The site on EspC (excreted virulence factor, type VII ESX) posed a mixed chemical problem. Its helices set glycines and serines, which offer little to grip, beside bulky aromatic rings and charges of both signs. A binder had to cover this uneven surface without stranding the polar groups it shielded from water.

Target sequence: MVSTPSTHPPDSSEAFERLLEDRGRALDAAGDTDGAGGLSSVRGLIWYAKGHEGVISATRAYTFASHRAEAYEQEADLYAHAGDVAREQVARRAAAAIRDVMAEGLGG

Starting nanobody (VHH), numbered sequentially rather than by an antibody scheme: EVQLVESGGGLVQAGESLRLSCAASGSIRRIHFVGWYRQPPGKQREGVAAILDLRETIYAESVKGRFAISKANAKNTVYLQMNSLRPEDTAVYYCKVLSGPSDYWGQGTQVTVSS

All structures were predicted, and every outcome came from comparing computed interfaces, with nothing measured.

## Mutant 1: P101S

In the binder's CDR3, P101 rested against target R25 and D28. Relative to the starting design, P101S made the nanobody a better predicted binder, and it became the running best. Serine kept both contacts, added target G24, and hydrogen bonded to D28 through both backbone and side chain. Proline has no backbone NH, so freeing that donor probably helped. Elsewhere, binder L52 left target S41, and binder D53 lost its salt bridge to target R68.

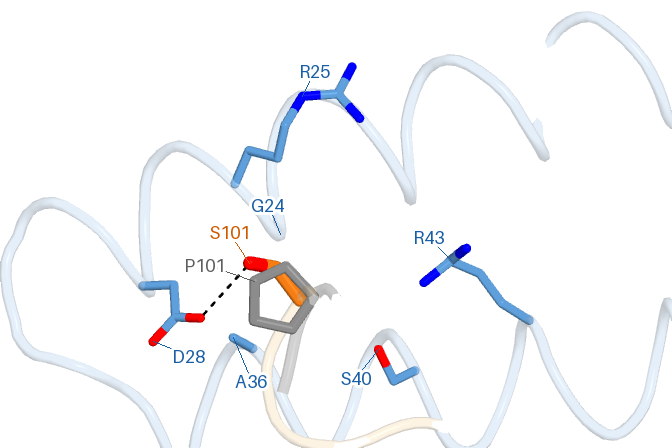
P101S near target G24, R25 and D28, with the old side chain gray, the new one orange and target residues blue. The close-ups each come from a single predicted structure, whose polar contacts are dashed; a bond that most other predictions lack is treated as absent in the text.

## Mutant 2: D53P

CDR2 residue D53 lay against target Y72 and hydrogen bonded to it. D53P worsened predicted binding severely and was dropped. No reliable binding pose emerged, so the cause was uncertain, though proline would remove a polar side chain and constrain the loop.

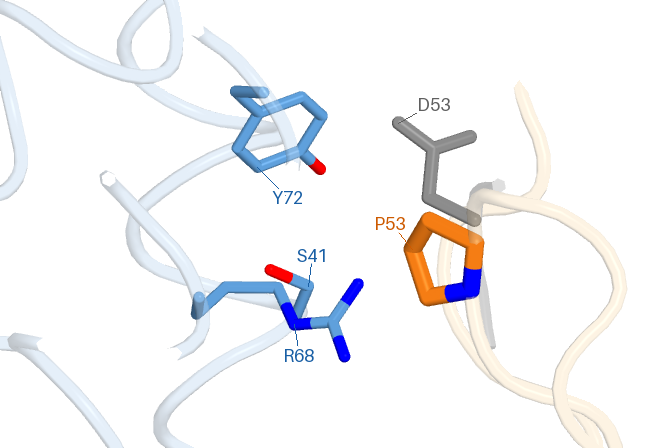
D53P beside target S41, R68 and Y72.

## Mutant 3: L98M

L98, in CDR3, contacted target S40 and R43. The L98M variant's predicted affinity was about maintained, and leucine stayed. Methionine also reached target G44, but apparently filled the space to much the same effect.

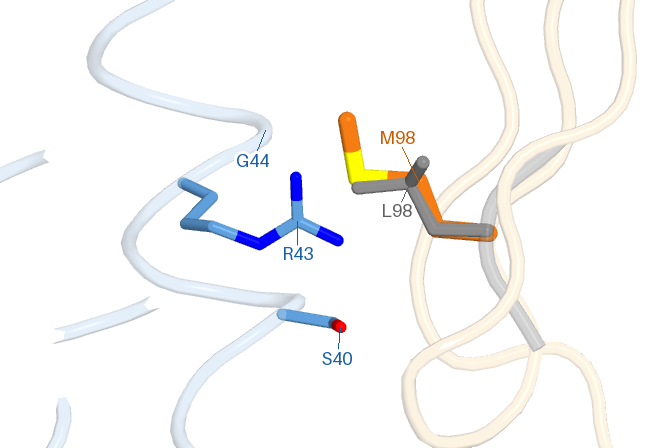
L98M with target S40, R43 and G44.

## Mutant 4: R30L

R30L replaced a CDR1 arginine that only grazed target D34 and V90. Modelled binding was diminished, and the mutation was discarded. Leucine found no lasting contact, although binder D53 regained its salt bridge to target R68. A loose attraction between arginine and the acidic D34 may have been lost.

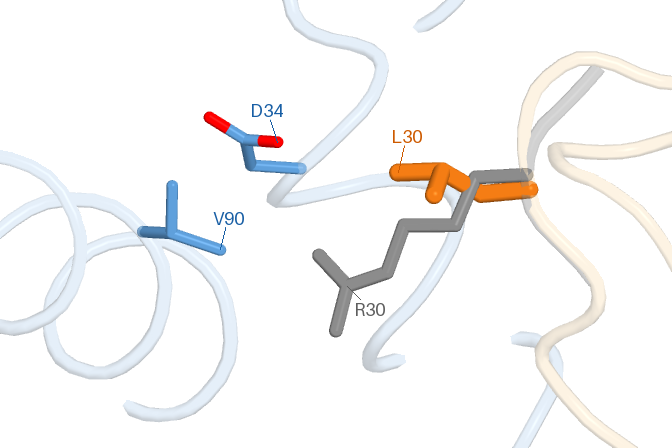
R30L near target D34 and V90.

## Mutant 5: H32N

H32, in CDR1, sat on target G37. With H32N applied, binding was expected to strengthen, and the mutation joined P101S in the running best. Asparagine still covered G37, and binder D53 again paired with target R68. That bridge had also returned in the poorer R30L, so it was unlikely to be the whole explanation. The smaller amide may have fitted the helix more comfortably.

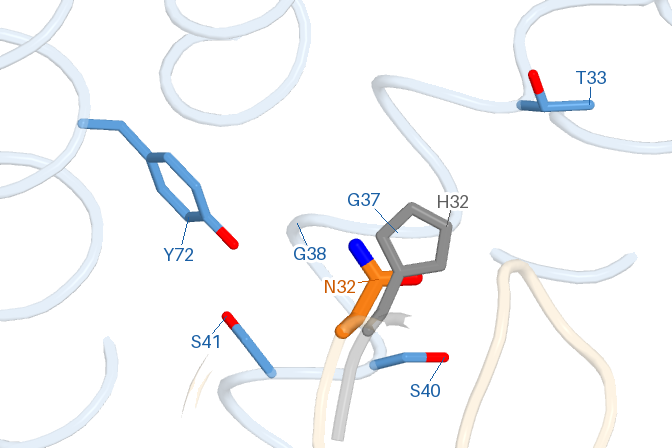
H32N among target T33, G37, G38, S40 and S41.

## Mutant 6: L98M

On the P101S+H32N background, binder L98 still touched target S40 and R43. Relative to the running best, L98M gave a roughly equivalent predicted binder and was not kept. Methionine again added target G44, and framework W105 met target W47, but the extra contacts brought no evident benefit.

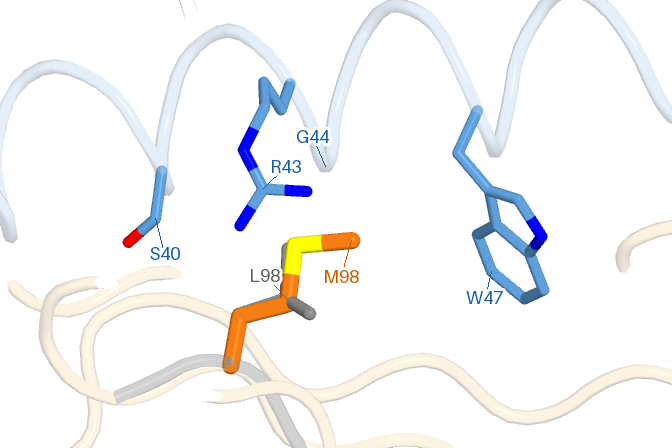
L98M alongside target S40, R43, G44 and W47.

## Mutant 7: D53P

Binder D53 now held target R68 by a salt bridge while also engaging Y72. D53P greatly worsened computed binding and was rejected. Proline lay against target S41 and Y72, with a backbone hydrogen bond to R68, and binder S101 lost target G24. The new contacts apparently could not offset the missing carboxylate and a more constrained backbone.

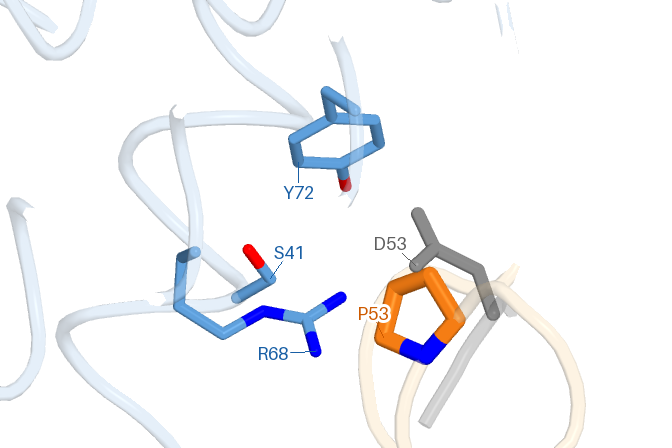
D53P with target S41, R68 and Y72.

## Mutant 8: I58L

I58, in CDR2, leaned on target Y48. The I58L variant's expected affinity was essentially maintained, so isoleucine remained. Leucine met the same ring, suggesting that a hydrophobic side chain served here with either branching pattern.

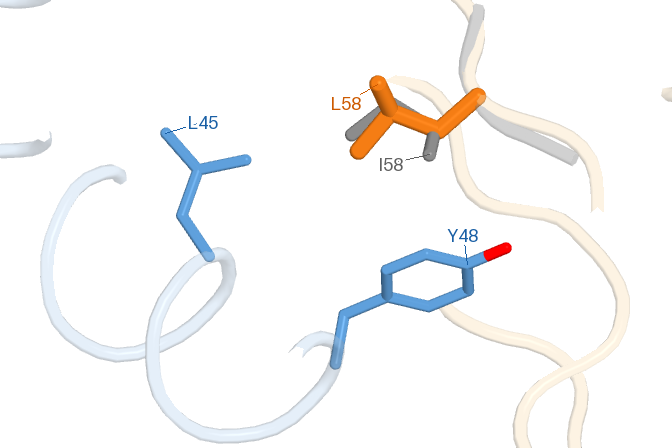
I58L next to target L45 and Y48.

## Mutant 9: V34A

V34A shortened a binder CDR1 residue that had no persistent contact with the target. Predicted binding was enhanced, and the running best became P101S+H32N+V34A. Alanine made no regular contact either, and binder R30 lost a salt bridge it had by then formed with target D34. The contacts did not explain the gain. Altered packing within the nanobody may have adjusted the loop.

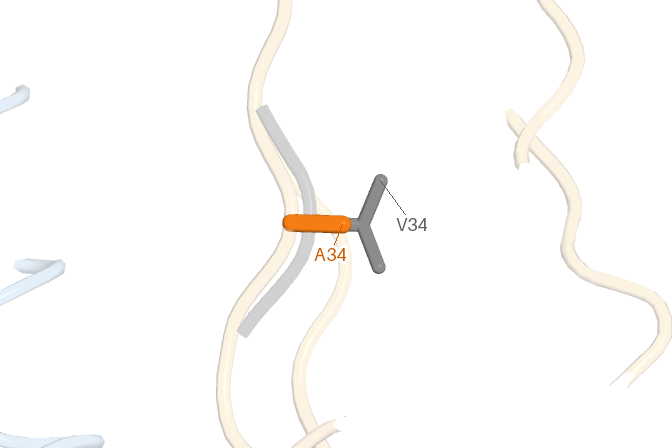
V34A in the binder, with no target residue close enough to draw.

## Mutant 10: D53Y

Binder D53 still engaged target R68 and Y72. With D53Y applied, binding was expected to persist about unchanged, and aspartate was retained. Tyrosine instead lay on target D34 and G37, hydrogen bonding to D34 and, through its backbone, to S41.

Its neighbours rearranged too. Binder L54 traded target A71 and E75 for A91, binder E56 hydrogen bonded to target Y72, and binder N32 reached target S40, while binder S101 lost its backbone bond to target D28. The new interactions seemed to balance those given up.

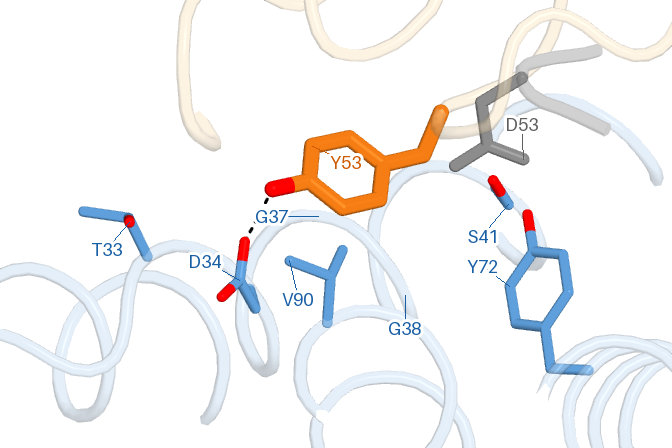
D53Y amid target D34, G37, S41 and Y72.

## Mutant 11: D53K

D53K reversed the binder charge facing target R68 and Y72. Relative to the running best, it made a far poorer predicted binder and was discarded. Lysine merely brushed target Y72 and V90. It was probably repelled by R68 and, unlike tyrosine, found no substitute partners.

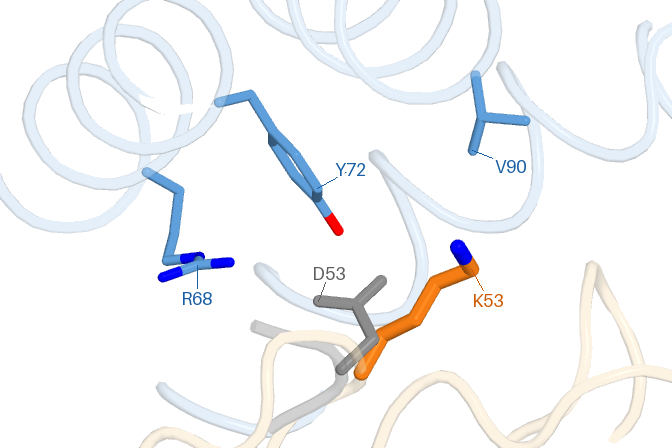
D53K near target R68, Y72 and V90.

## Mutant 12: L54E

L54, in CDR2, nestled against target A71, Y72 and E75. L54E worsened modelled binding and was dropped. Glutamate left that patch and only skimmed target Y79. Lost hydrophobic packing and repulsion from E75 were both plausible causes.

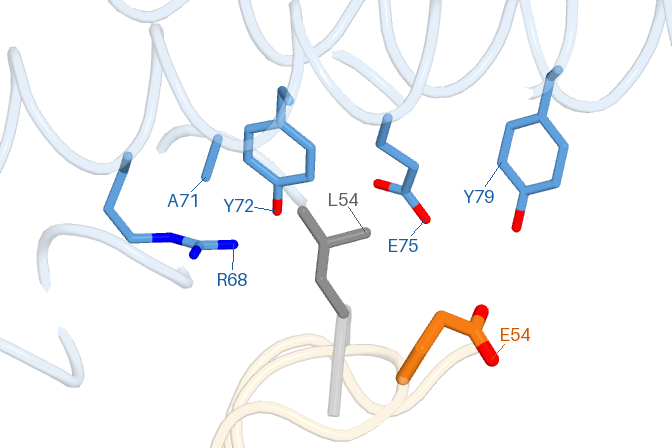
L54E with target A71, Y72, E75 and Y79.

## Mutant 13: D53A

D53A removed the binder carboxylate that bonded to target R68 and Y72. The variant's predicted affinity decreased, and it was set aside. Alanine scarcely reached Y72, and binder L52 lost target S41. The penalty was milder than with proline or lysine, consistent with losing interactions without adding backbone strain or a repelling charge.

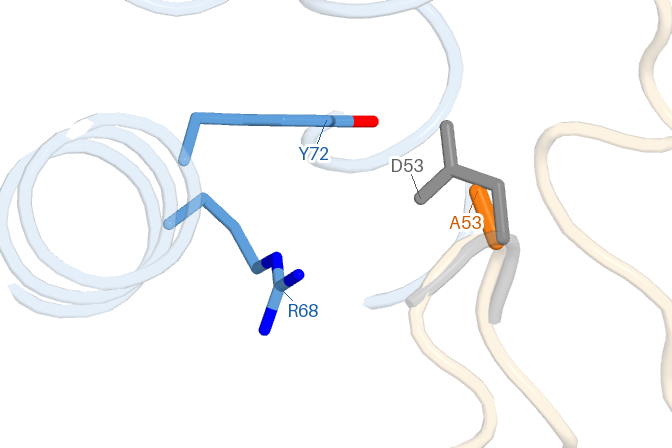
D53A beside target R68 and Y72.

## Mutant 14: S101G

S101G removed the CDR3 serine that touched target G24, R25 and D28 and hydrogen bonded to the last. Computed binding was largely unaffected, and serine stayed. Glycine kept only the backbone hydrogen bond to D28. This suggested that the earlier gain owed more to replacing proline's backbone than to adding a hydroxyl.

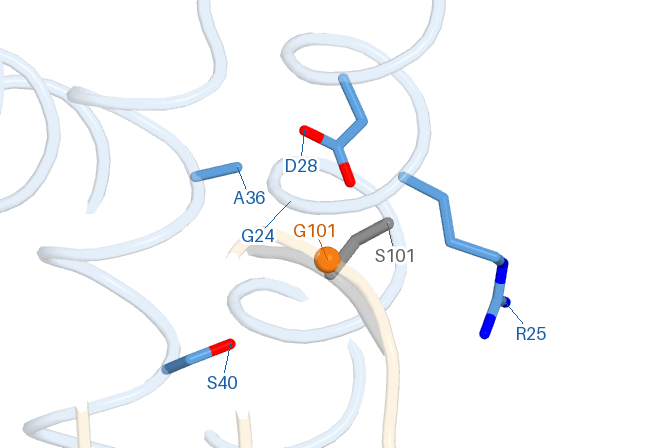
S101G near target G24, R25 and D28.

## Mutant 15: L98Y

Binder L98 lay across target S40 and R43. With L98Y applied, binding was predicted to hold about steady, and the running best stood. Like methionine, tyrosine kept these contacts and added target G44, while binder L52 slipped from target S41. The position appeared to accept extra bulk without rewarding it.

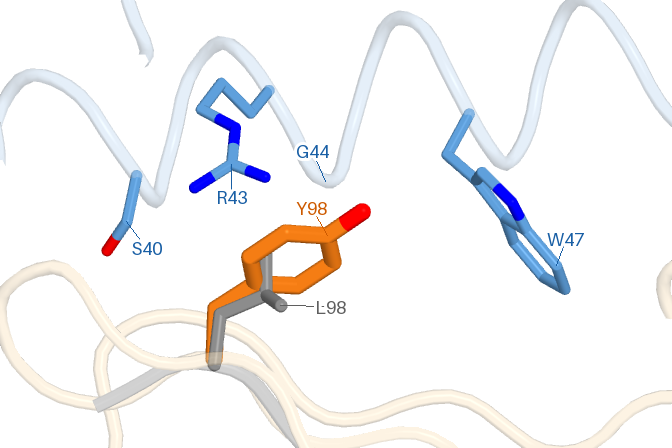
L98Y with target S40, R43, G44 and W47.

## Mutant 16: F33M

F33, in CDR1, fitted against target G44, W47 and Y48. Relative to the running best, F33M made a much poorer modelled binder and was rejected. Methionine touched target G44 and L45 but neither ring. Binder Y37 gained target Y48, while binder L98 and S101 lost target R43 and G24, respectively. Glycine leaves a hollow on a helix, and a flat ring probably filled this aromatic-edged one better than a flexible chain.

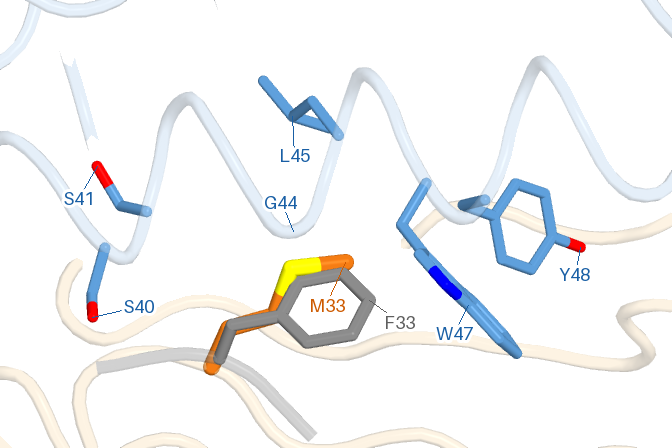
F33M among target G44, L45, W47 and Y48.

## Mutant 17: F33Q

F33Q put an amide in place of the same binder ring over target G44, W47 and Y48. It sharply worsened predicted binding and was not kept. Glutamine hardly met G44, and the nanobody shifted on the target. Framework Y37 left target W47, and framework G47 and V48 lost their backbone hydrogen bonds to target H52 and Y48. Binder R29 picked up target V90 and a salt bridge to target D34. The phenyl ring therefore seemed to help seat the whole framework face.

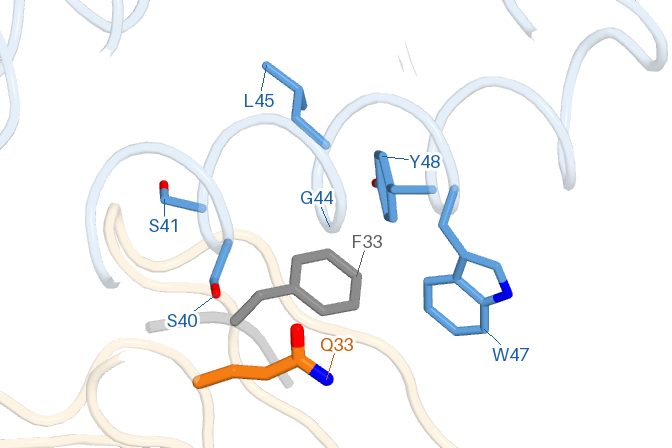
F33Q near target G44, W47 and Y48.

## Mutant 18: L52P

L52, in CDR2, pressed against target S41, L45 and R68. The L52P variant's computed affinity decreased, so leucine stayed. Proline made only glancing contact with L45 and R68. Binder G47 lost its hydrogen bond to target H52, and binder E56 its salt bridge to target R68. Binder F33, L54 and R55 gained contacts with target L45, R68 and A71, respectively, but these apparently did not repay the lost packing and a reshaped loop.

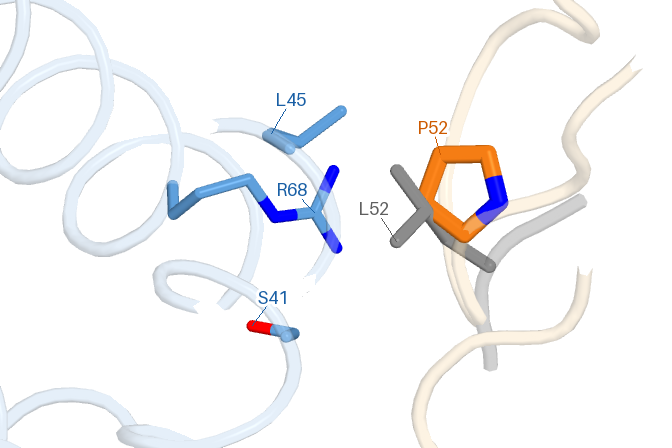
L52P beside target S41, L45 and R68.

## Mutant 19: E56D

E56D shortened a CDR2 acid that formed a salt bridge with target R68. Predicted binding was essentially unaffected, and glutamate was retained. Aspartate preserved the bridge, and binder L54 also came against R68. Either length seemed adequate, perhaps because arginine is long and flexible.

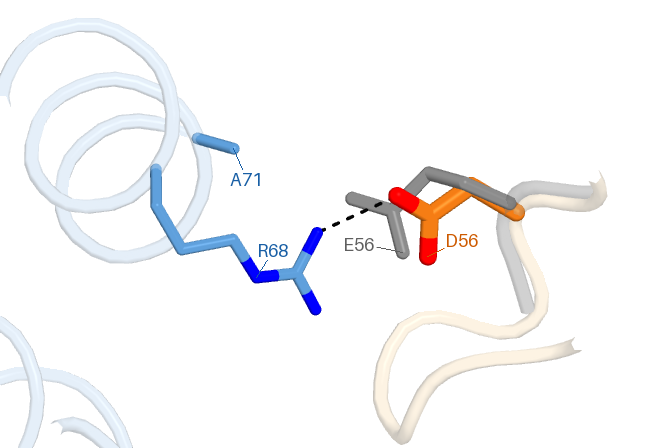
E56D with target R68 and A71.

## Final design

The overall best was P101S+H32N+V34A. It was predicted to bind far better than the starting nanobody, with a confidently modelled interface.

Final sequence: EVQLVESGGGLVQAGESLRLSCAASGSIRRINFAGWYRQPPGKQREGVAAILDLRETIYAESVKGRFAISKANAKNTVYLQMNSLRPEDTAVYYCKVLSGSSDYWGQGTQVTVSS

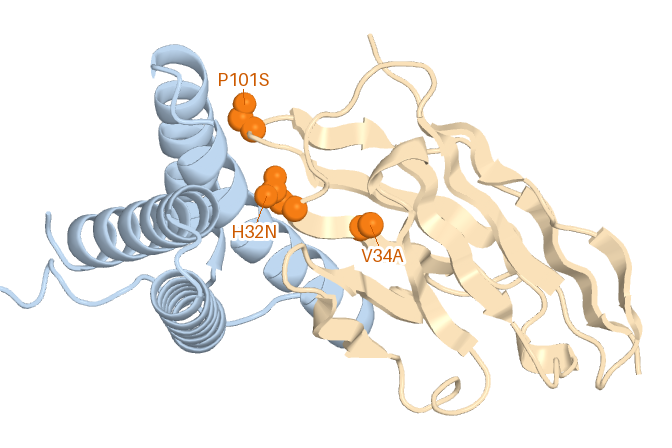
The final complex, with the target pale blue, the binder pale orange and the side chains changed by P101S+H32N+V34A as orange spheres.

## What EspC wanted from a binder

The predictions favored an aromatic ring at binder position 33, seated over target G44 between W47 and Y48. Both flexible replacements were very costly. Around it, binder Y37 and K96 met target W47, binder A50 and I58 met target Y48, and the framework backbone bonded to target Y48 and H52. Of these supporting positions only 58 was varied, and leucine served equally.

In CDR2, they favored leucines at 52 and 54, with acids at 53 and 56 facing target R68. Either acid worked at 56. At 53, only tyrosine matched aspartate, apparently by finding other partners.

In CDR3, they favored a free backbone NH at 101 toward target D28, while position 98 accepted leucine, methionine or tyrosine. In CDR1, they preferred asparagine at 32 and alanine at 34, for reasons the contacts left unclear.

The predictions argued against proline at binder positions 52, 53 and 101, lysine or alanine at 53, glutamate at 54 beside target E75, and leucine in place of binder R30.